Side-chain changes in a minibinder against GreA

The target is the bacterial transcription elongation factor GreA.

Target sequence: MFDFEPDRIYLTESGYRQLEAELKRLQTVERARIAEEFRVYKEHGEFSSEDTELESLKSELAFVEARILELRNVLQNAIIVREADIPTDRVGIGSVVTIEEVDTGARKQFRIVGAMEADPEQQKLSYQAPVARALLGHREGEEVEVTLPKGTVHYRIVKIEK

Starting binder sequence: MIRIILEKAKGVIMKINKLFEDYFLNDSDGEGGKLFEEFLELHREYREILKEYYKSSPKDKKKRKEILKKIKKLLKKLEKFEKKLIKAL

Modelled complex:
Amino acid sequence: MFDFEPDRIYLTESGYRQLEAELKRLQTVERARIAEEFRVYKEHGEFSSEDTELESLKSELAFVEARILELRNVLQNAIIVREADIPTDRVGIGSVVTIEEVDTGARKQFRIVGAMEADPEQQKLSYQAPVARALLGHREGEEVEVTLPKGTVHYRIVKIEK
Amino acid sequence: MIRIILEKAKGVIMKINKLFEDYFLNDSDGEGGKLFEEFLELHREYREILKEYYKSSPKDKKKRKEILKKIKKLLKKLEKFEKKLIKAL
Repeated sequence: MFDFEPDRIYLTESGYRQLEAELKRLQTVERARIAEEFRVYKEHGEFSSEDTELESLKSELAFVEARILELRNVLQNAIIVREADIPTDRVGIGSVVTIEEVDTGARKQFRIVGAMEADPEQQKLSYQAPVARALLGHREGEEVEVTLPKGTVHYRIVKIEK
Repeated sequence: MIRIILEKAKGVIMKINKLFEDYFLNDSDGEGGKLFEEFLELHREYREILKEYYKSSPKDKKKRKEILKKIKKLLKKLEKFEKKLIKAL
């Protein structure tokens, strides 16, 4: 998808499933783990109202519940870019793009994904990143100019894949 | 607590990644490339600590204390790295 609403959250289908699995883990494994920690704490008694261990447990629970709410909201409201809807004639959200820096010949390849799926180890670049923004909607062979703090860089789109 | 510090570390990792996405994506062969490799190693260390945490029992206080030490040390490394990266801008 290359013509997107800037105030909407976009996820690839894979990213949606990844966040869904994380939500499930938080709701089942992590919530139960924290509940067990509370039970263990209560069995050893409460000797002080200033017990930092209790306050840490409360903070962990609050954090987990807040993360659960965040993920539920994202999963309810995200626009899912399905594999069939990823364009091959232009750069879109979900595209695997090979680019070449014009001045150096250096090549990079990454998949354009939702911001919450960005992962440098897997070469997943947020669609909100300046380079991705400049590439969206352009075709193979086209050159784009990206203004970065260290200067303007020209890229050529070498290959667009799904 | 371990979880709070893990999430602080994740937050710093996300900030660092955004800096790379915004400012350093195209510098793979120079200082940016060396910094990116350093970041990937720190990120991998975080993922290993996270895996260790989820495998550990809350009742194993010795193991939990070891994990806490590791994540506190990593958080300091991440914060130092973030400052180093901002300075290179």

All structures and outcomes here are computed, not measured, and real binding may differ.

Round 1 makes the change R47K in the binder's second helix, where R47 forms salt bridges with target D119 and E121. Computed binding goes up sharply, and this design becomes the reference, on which further changes are made and judged. K47 keeps the same bridges, while binder F24 gains contact with target I99, F110 and V131, and binder L25 loses contacts. The shorter lysine may let the binder settle more favorably.

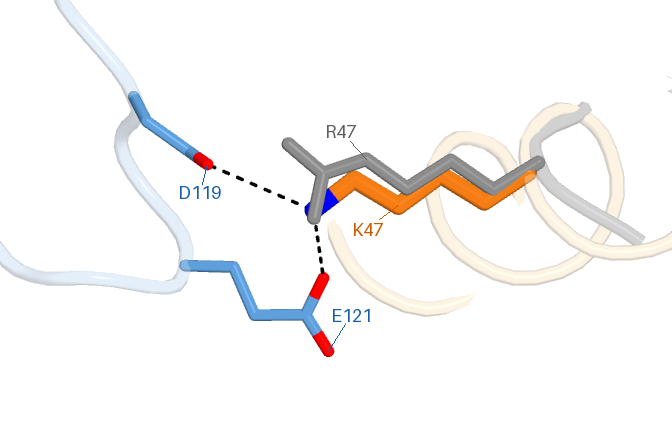
R47K beside target D119 and E121, with the old side chain in gray, the new one in orange and target residues in blue. Only one of the repeated predictions is pictured each time, with dashes for its possible hydrogen bonds; only those that persist from model to model count as bonds in the text.

Round 2 tries H43A, a turn away, where the histidine only grazes target D119, P120 and E121. The variant scores far below the reference. It cannot be placed on the target with confidence, so its contacts offer no explanation, though alanine may be too small to support this part of the interface.

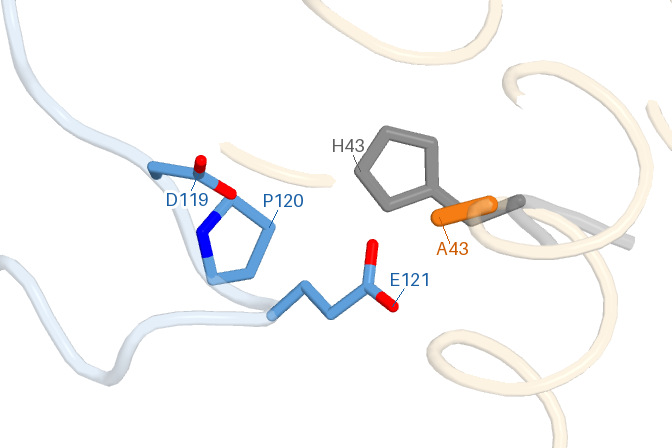
H43A with target D119, P120 and E121.

Round 3 combines F24G and Y54K. F24, in a binder loop, lies against target I99, K108, F110, V131, L148 and Y155, while Y54 rests on target R25 and hydrogen bonds to it. Predicted binding is greatly reduced. G24 merely brushes target L148, and K54 puts a positive charge near R25, although binder D27 gains a salt bridge to target K108. Lost packing and charge repulsion are both plausible causes, and this round cannot separate them.

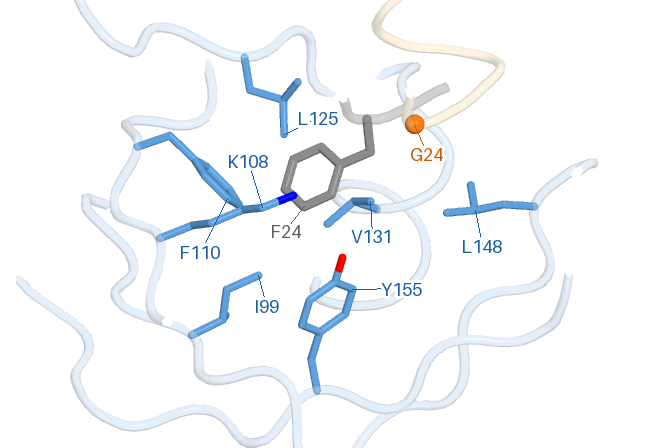
F24G with target I99, K108, F110, L125, V131, L148 and Y155.

Round 4 replaces the same ring, on its largely hydrophobic patch, through F24L. The modelled interaction gets weaker. L24 touches target K108 and V131 and makes a backbone hydrogen bond to K108, but binder E21 loses its hydrogen bond to target S126, and binder L40 leaves target P120. Accommodating the branched leucine may disturb these other contacts.

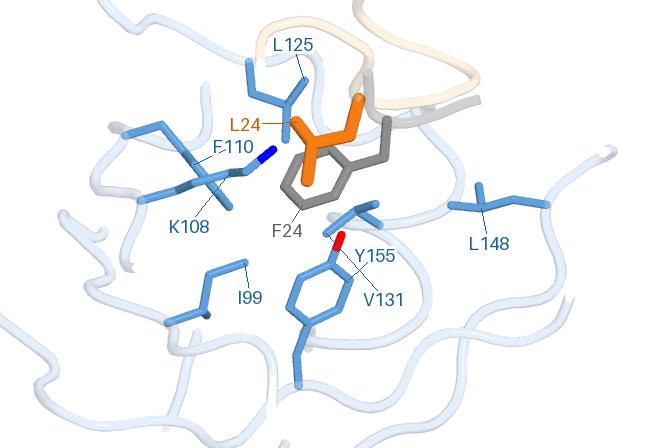
F24L among target residues including K108, F110 and V131.

In round 5 the change is E21F, in the first helix. E21 lies against target L125 and A129 and hydrogen bonds to the backbone of S126. Computed binding goes down steeply, and no reliable bound arrangement emerges. A likely reason is that phenylalanine adds bulk and cannot accept that hydrogen bond.

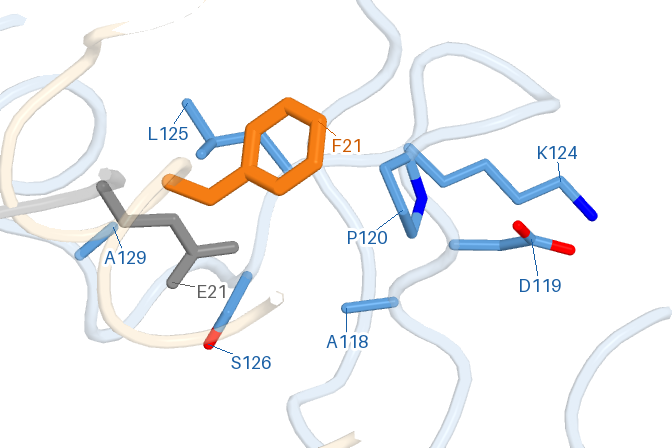
E21F near target L125, S126, A129 and their neighbors.

Round 6 pairs L40A with L89I. L40, in the second helix, covers target P120 and E121, while the binder's last residue, L89, skims target K150. This variant is predicted to bind more weakly. I89 meets target P149, but A40 has no lasting contact, binder E21 loses its hydrogen bond, and binder F24 slips off target I99 and F110. Shortening L40 is the more likely cause, although it is not tested alone.

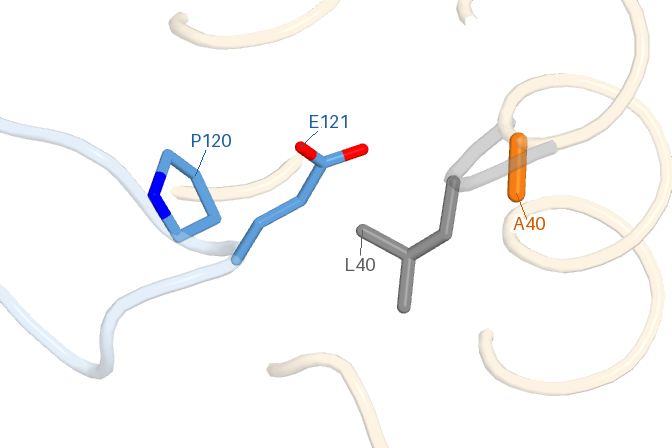
L40A opposite target P120 and E121.

Round 7 makes H43V and K47H together. H43 lightly touches the target loop from D119 to E121, whose acidic residues pair with K47. The design scores far below the reference, and its position on the target is uncertain. Histidine is shorter than lysine and mostly uncharged, so it would probably give up the salt bridges, but either change could contribute.

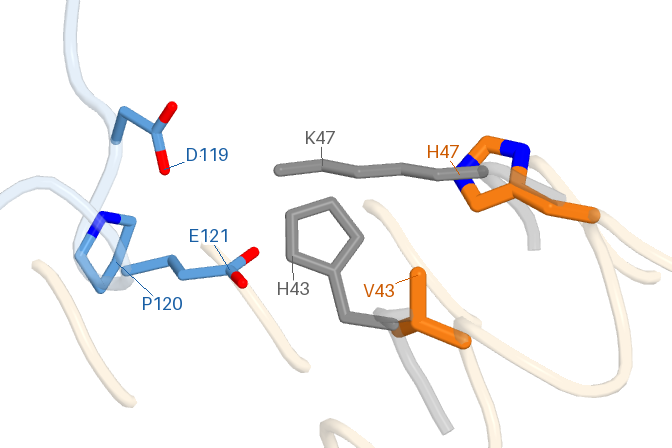
K47H and H43V with target D119, P120 and E121.

Round 8 combines E7Y with L89I. E7, in the first helix, leans on F63 in a target helix, and L89 is just within reach of target K150. Predicted binding is essentially unchanged, and the reference stays. Y7 still lies on F63, I89 has no steady partner, and binder R3 and I4 pick up packing that brings no evident benefit.

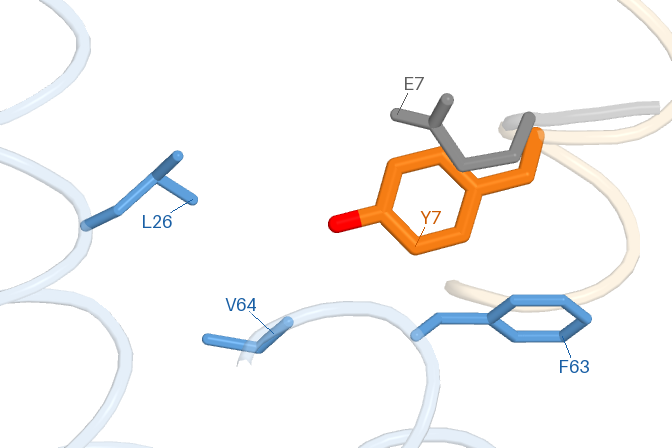
E7Y with target L26, F63 and V64.

Round 9 tests K61F in the third helix, where K61 makes no regular contact with the target. The variant scores about level with the reference and is not kept. F61 also finds no partner, which probably explains why trading a charge for a ring matters so little.

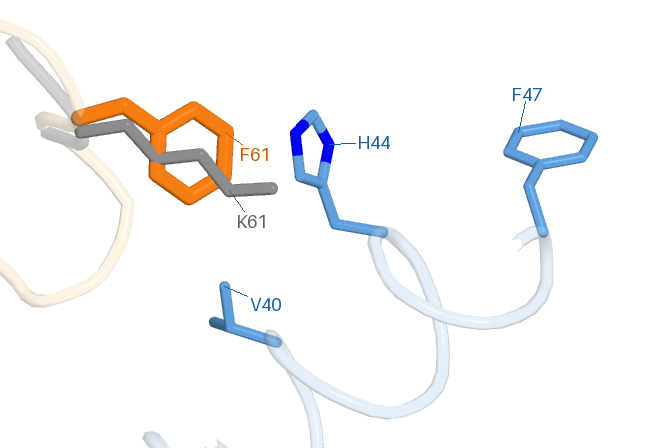
K61F shown with target V40, H44 and F47.

Round 10 joins E7S to K47R, altering the residue on target F63 and the one bridging target D119 and E121. Computed binding goes down. S7 hardly reaches F63, and R47 bridges only to E121. This agrees with the preference for lysine in round 1, though the serine may share responsibility.

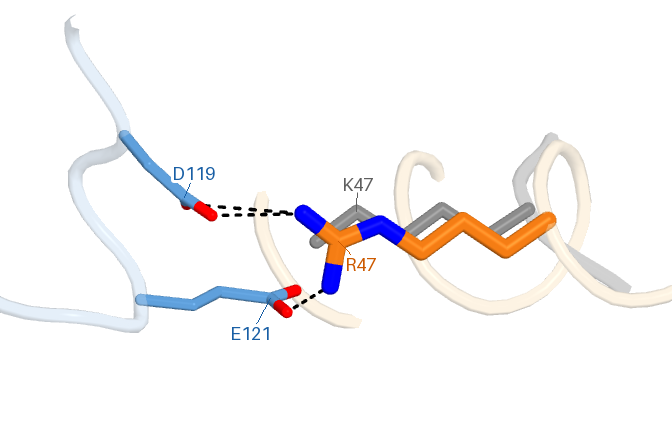
K47R beside target D119 and E121.

Round 11 introduces R44M and L89V. R44, in the second helix, lies along target E121 and forms a salt bridge with it, while L89 grazes target K150. The modelled interaction gets much weaker. M44 loses hold of the target, V89 only brushes target P149, and the binder shifts, losing contacts at its own E21, F24 and L40. The missing bridge is a plausible cause, but the two changes are not separated.

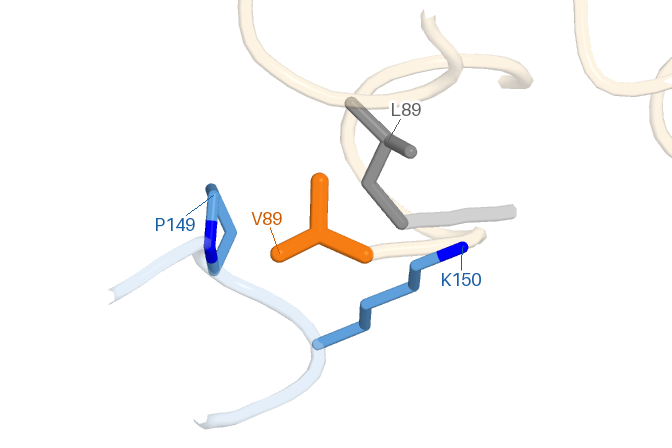
L89V with target P149 and K150.

Round 12 makes E7I and E21F, replacing the glutamate on target F63 and the one that meets target L125, S126 and A129. Predicted binding is greatly reduced. I7 stays on F63, but the binder moves, and F21 lies against target P120, Q123, K124 and L125 with no hydrogen bond to S126. Round 5 suggests that E21F is enough to account for the loss.

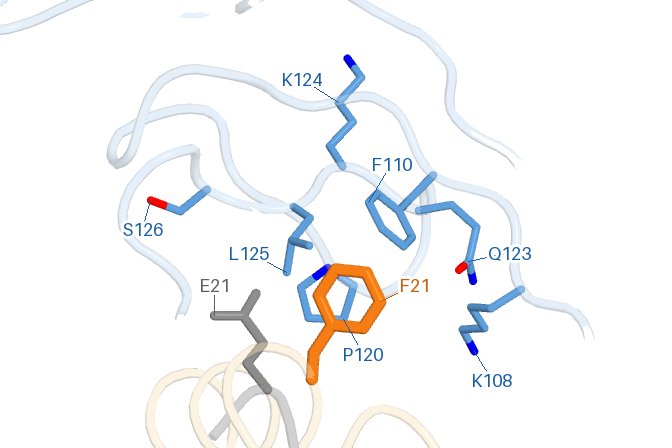
E21F among target residues including P120, Q123, K124, L125 and S126.

Round 13 tries F24G alone, removing the ring from the patch around target F110 and V131. Computed binding stays about the same, and the reference keeps F24. G24 has only a faint contact with target L148, so the contacts do not explain this tolerance. Perhaps glycine lets the loop relax where leucine does not. The loss in round 3 now points to Y54K, at least when glycine is at position 24.

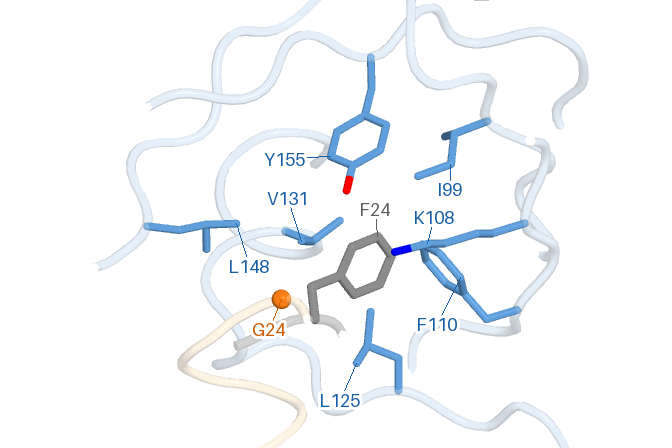
F24G at the target patch containing I99, F110, V131 and L148.

Round 14 makes R3I near the start of the first helix. R3 rests on target E60 and sits close to the positive charge of target R25. The variant is predicted to bind far more tightly and becomes the reference. I3 packs against target E30 and F63, binder I4 also reaches F63, and binder K10 gains a salt bridge with target E22. Relief of repulsion and better nonpolar packing probably both help, although binder E7 now lies near the like charge of E22.

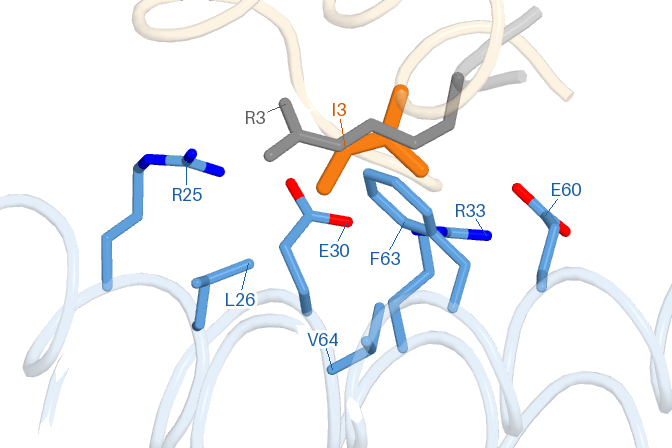
R3I with target R25, E30, E60, F63 and nearby residues.

Round 15 combines E7Y and H43V. E7 touches target F63 close to the acidic E22, and H43 brushes target D119 and P120. Predicted binding is improved, and both changes enter the reference. Y7 hydrogen bonds to target E22 and packs against E22, F63 and R67, while V43 lightly meets target P120 and E121. Binder K10 loses its salt bridge but also its proximity to R67, and binder I3 leaves F63.

Replacing a repulsion with a hydrogen bond could explain the gain, and would fit the neutral result of round 8, before R3I brought position 7 near target E22. Neither change is isolated, however. Valine is evidently acceptable at position 43 here, which casts more suspicion on K47H in round 7.

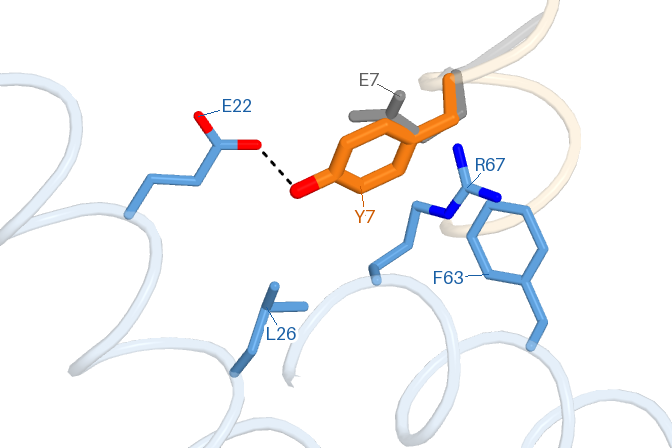
E7Y with target E22, L26, F63 and R67.

Round 16 pairs D22L with Y54V. Binder D22 skims target P130, L148 and P149, and Y54 lies against target R25. The design scores level with the reference and is set aside. L22 settles on P149, and V54 keeps the contact with R25, suggesting that an uncharged side chain can serve there without a ring.

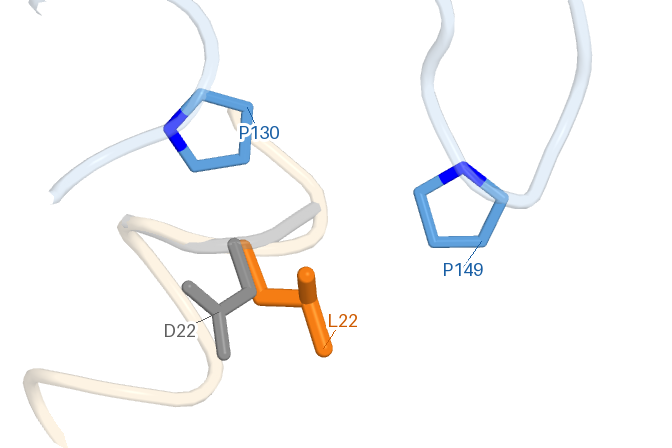
D22L beside target P130 and P149.

Round 17 tests L50D in the second helix, where L50 has no persistent contact with the target. Predicted binding is about unchanged, so the reference stands. D50 likewise stays unengaged, and its charge presumably adds little without a salt bridge.

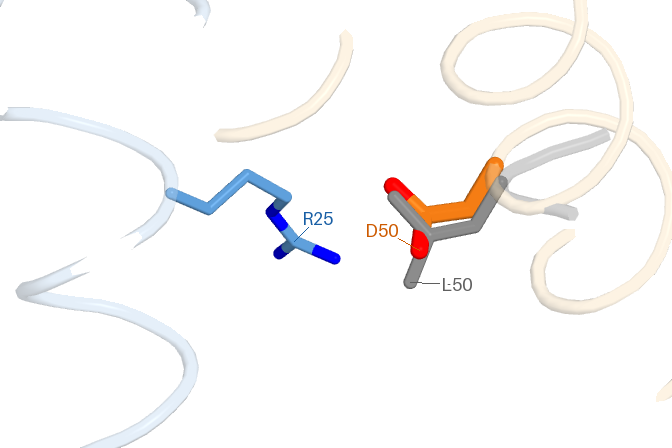
L50D shown with target R25.

The best design is the one from round 15, carrying R3I, E7Y, H43V and R47K. It is predicted to bind far more tightly than the start, and its interface is modelled with confidence.

Final binder sequence: MIIIILYKAKGVIMKINKLFEDYFLNDSDGEGGKLFEEFLELVREYKEILKEYYKSSPKDKKKRKEILKKIKKLLKKLEKFEKKLIKAL

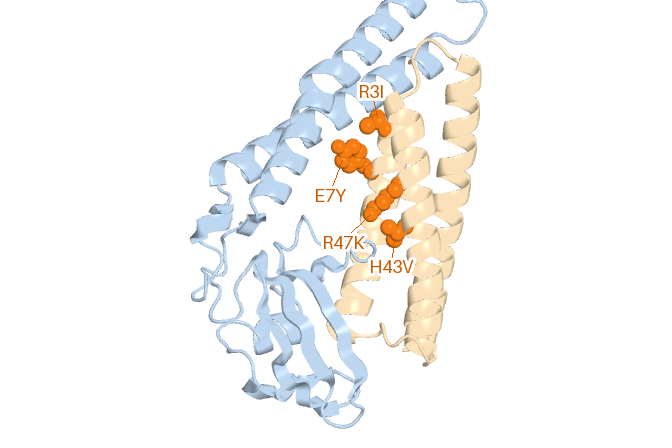
The final complex, with the target in pale blue, the binder in pale orange and the side chains that differ from the start as orange spheres.

The predictions favor a binder that meets the target loop from D119 to E121 with both positive charge and nonpolar packing. Lysine is preferred to arginine at binder position 47, R44 pairs with target E121, and binder F36, F39 and L40 cover target P120. Position 43 can hold histidine or valine, whereas alanine fares badly. At position 21, glutamate, with its hydrogen bond to the backbone of target S126, is strongly favored over phenylalanine.

Against the target helices, the predictions favor a nonpolar residue such as isoleucine at binder position 3. Alongside I3 and V43, they also favor tyrosine at position 7, reaching target E22, F63 and R67. Position 54 tolerates tyrosine or valine. Binder F24 fills a hydrophobic patch, yet glycine scores about as well and leucine worse, so broad contact alone does not show that a residue is needed. The changes tried at positions 50 and 61 matter little.

For computed binding, the things to avoid are positive charge near target R25, from position 3 or 54, an aromatic ring at position 21 and, judging from paired changes, loss of bulk at position 40 or of charge at positions 44 and 47.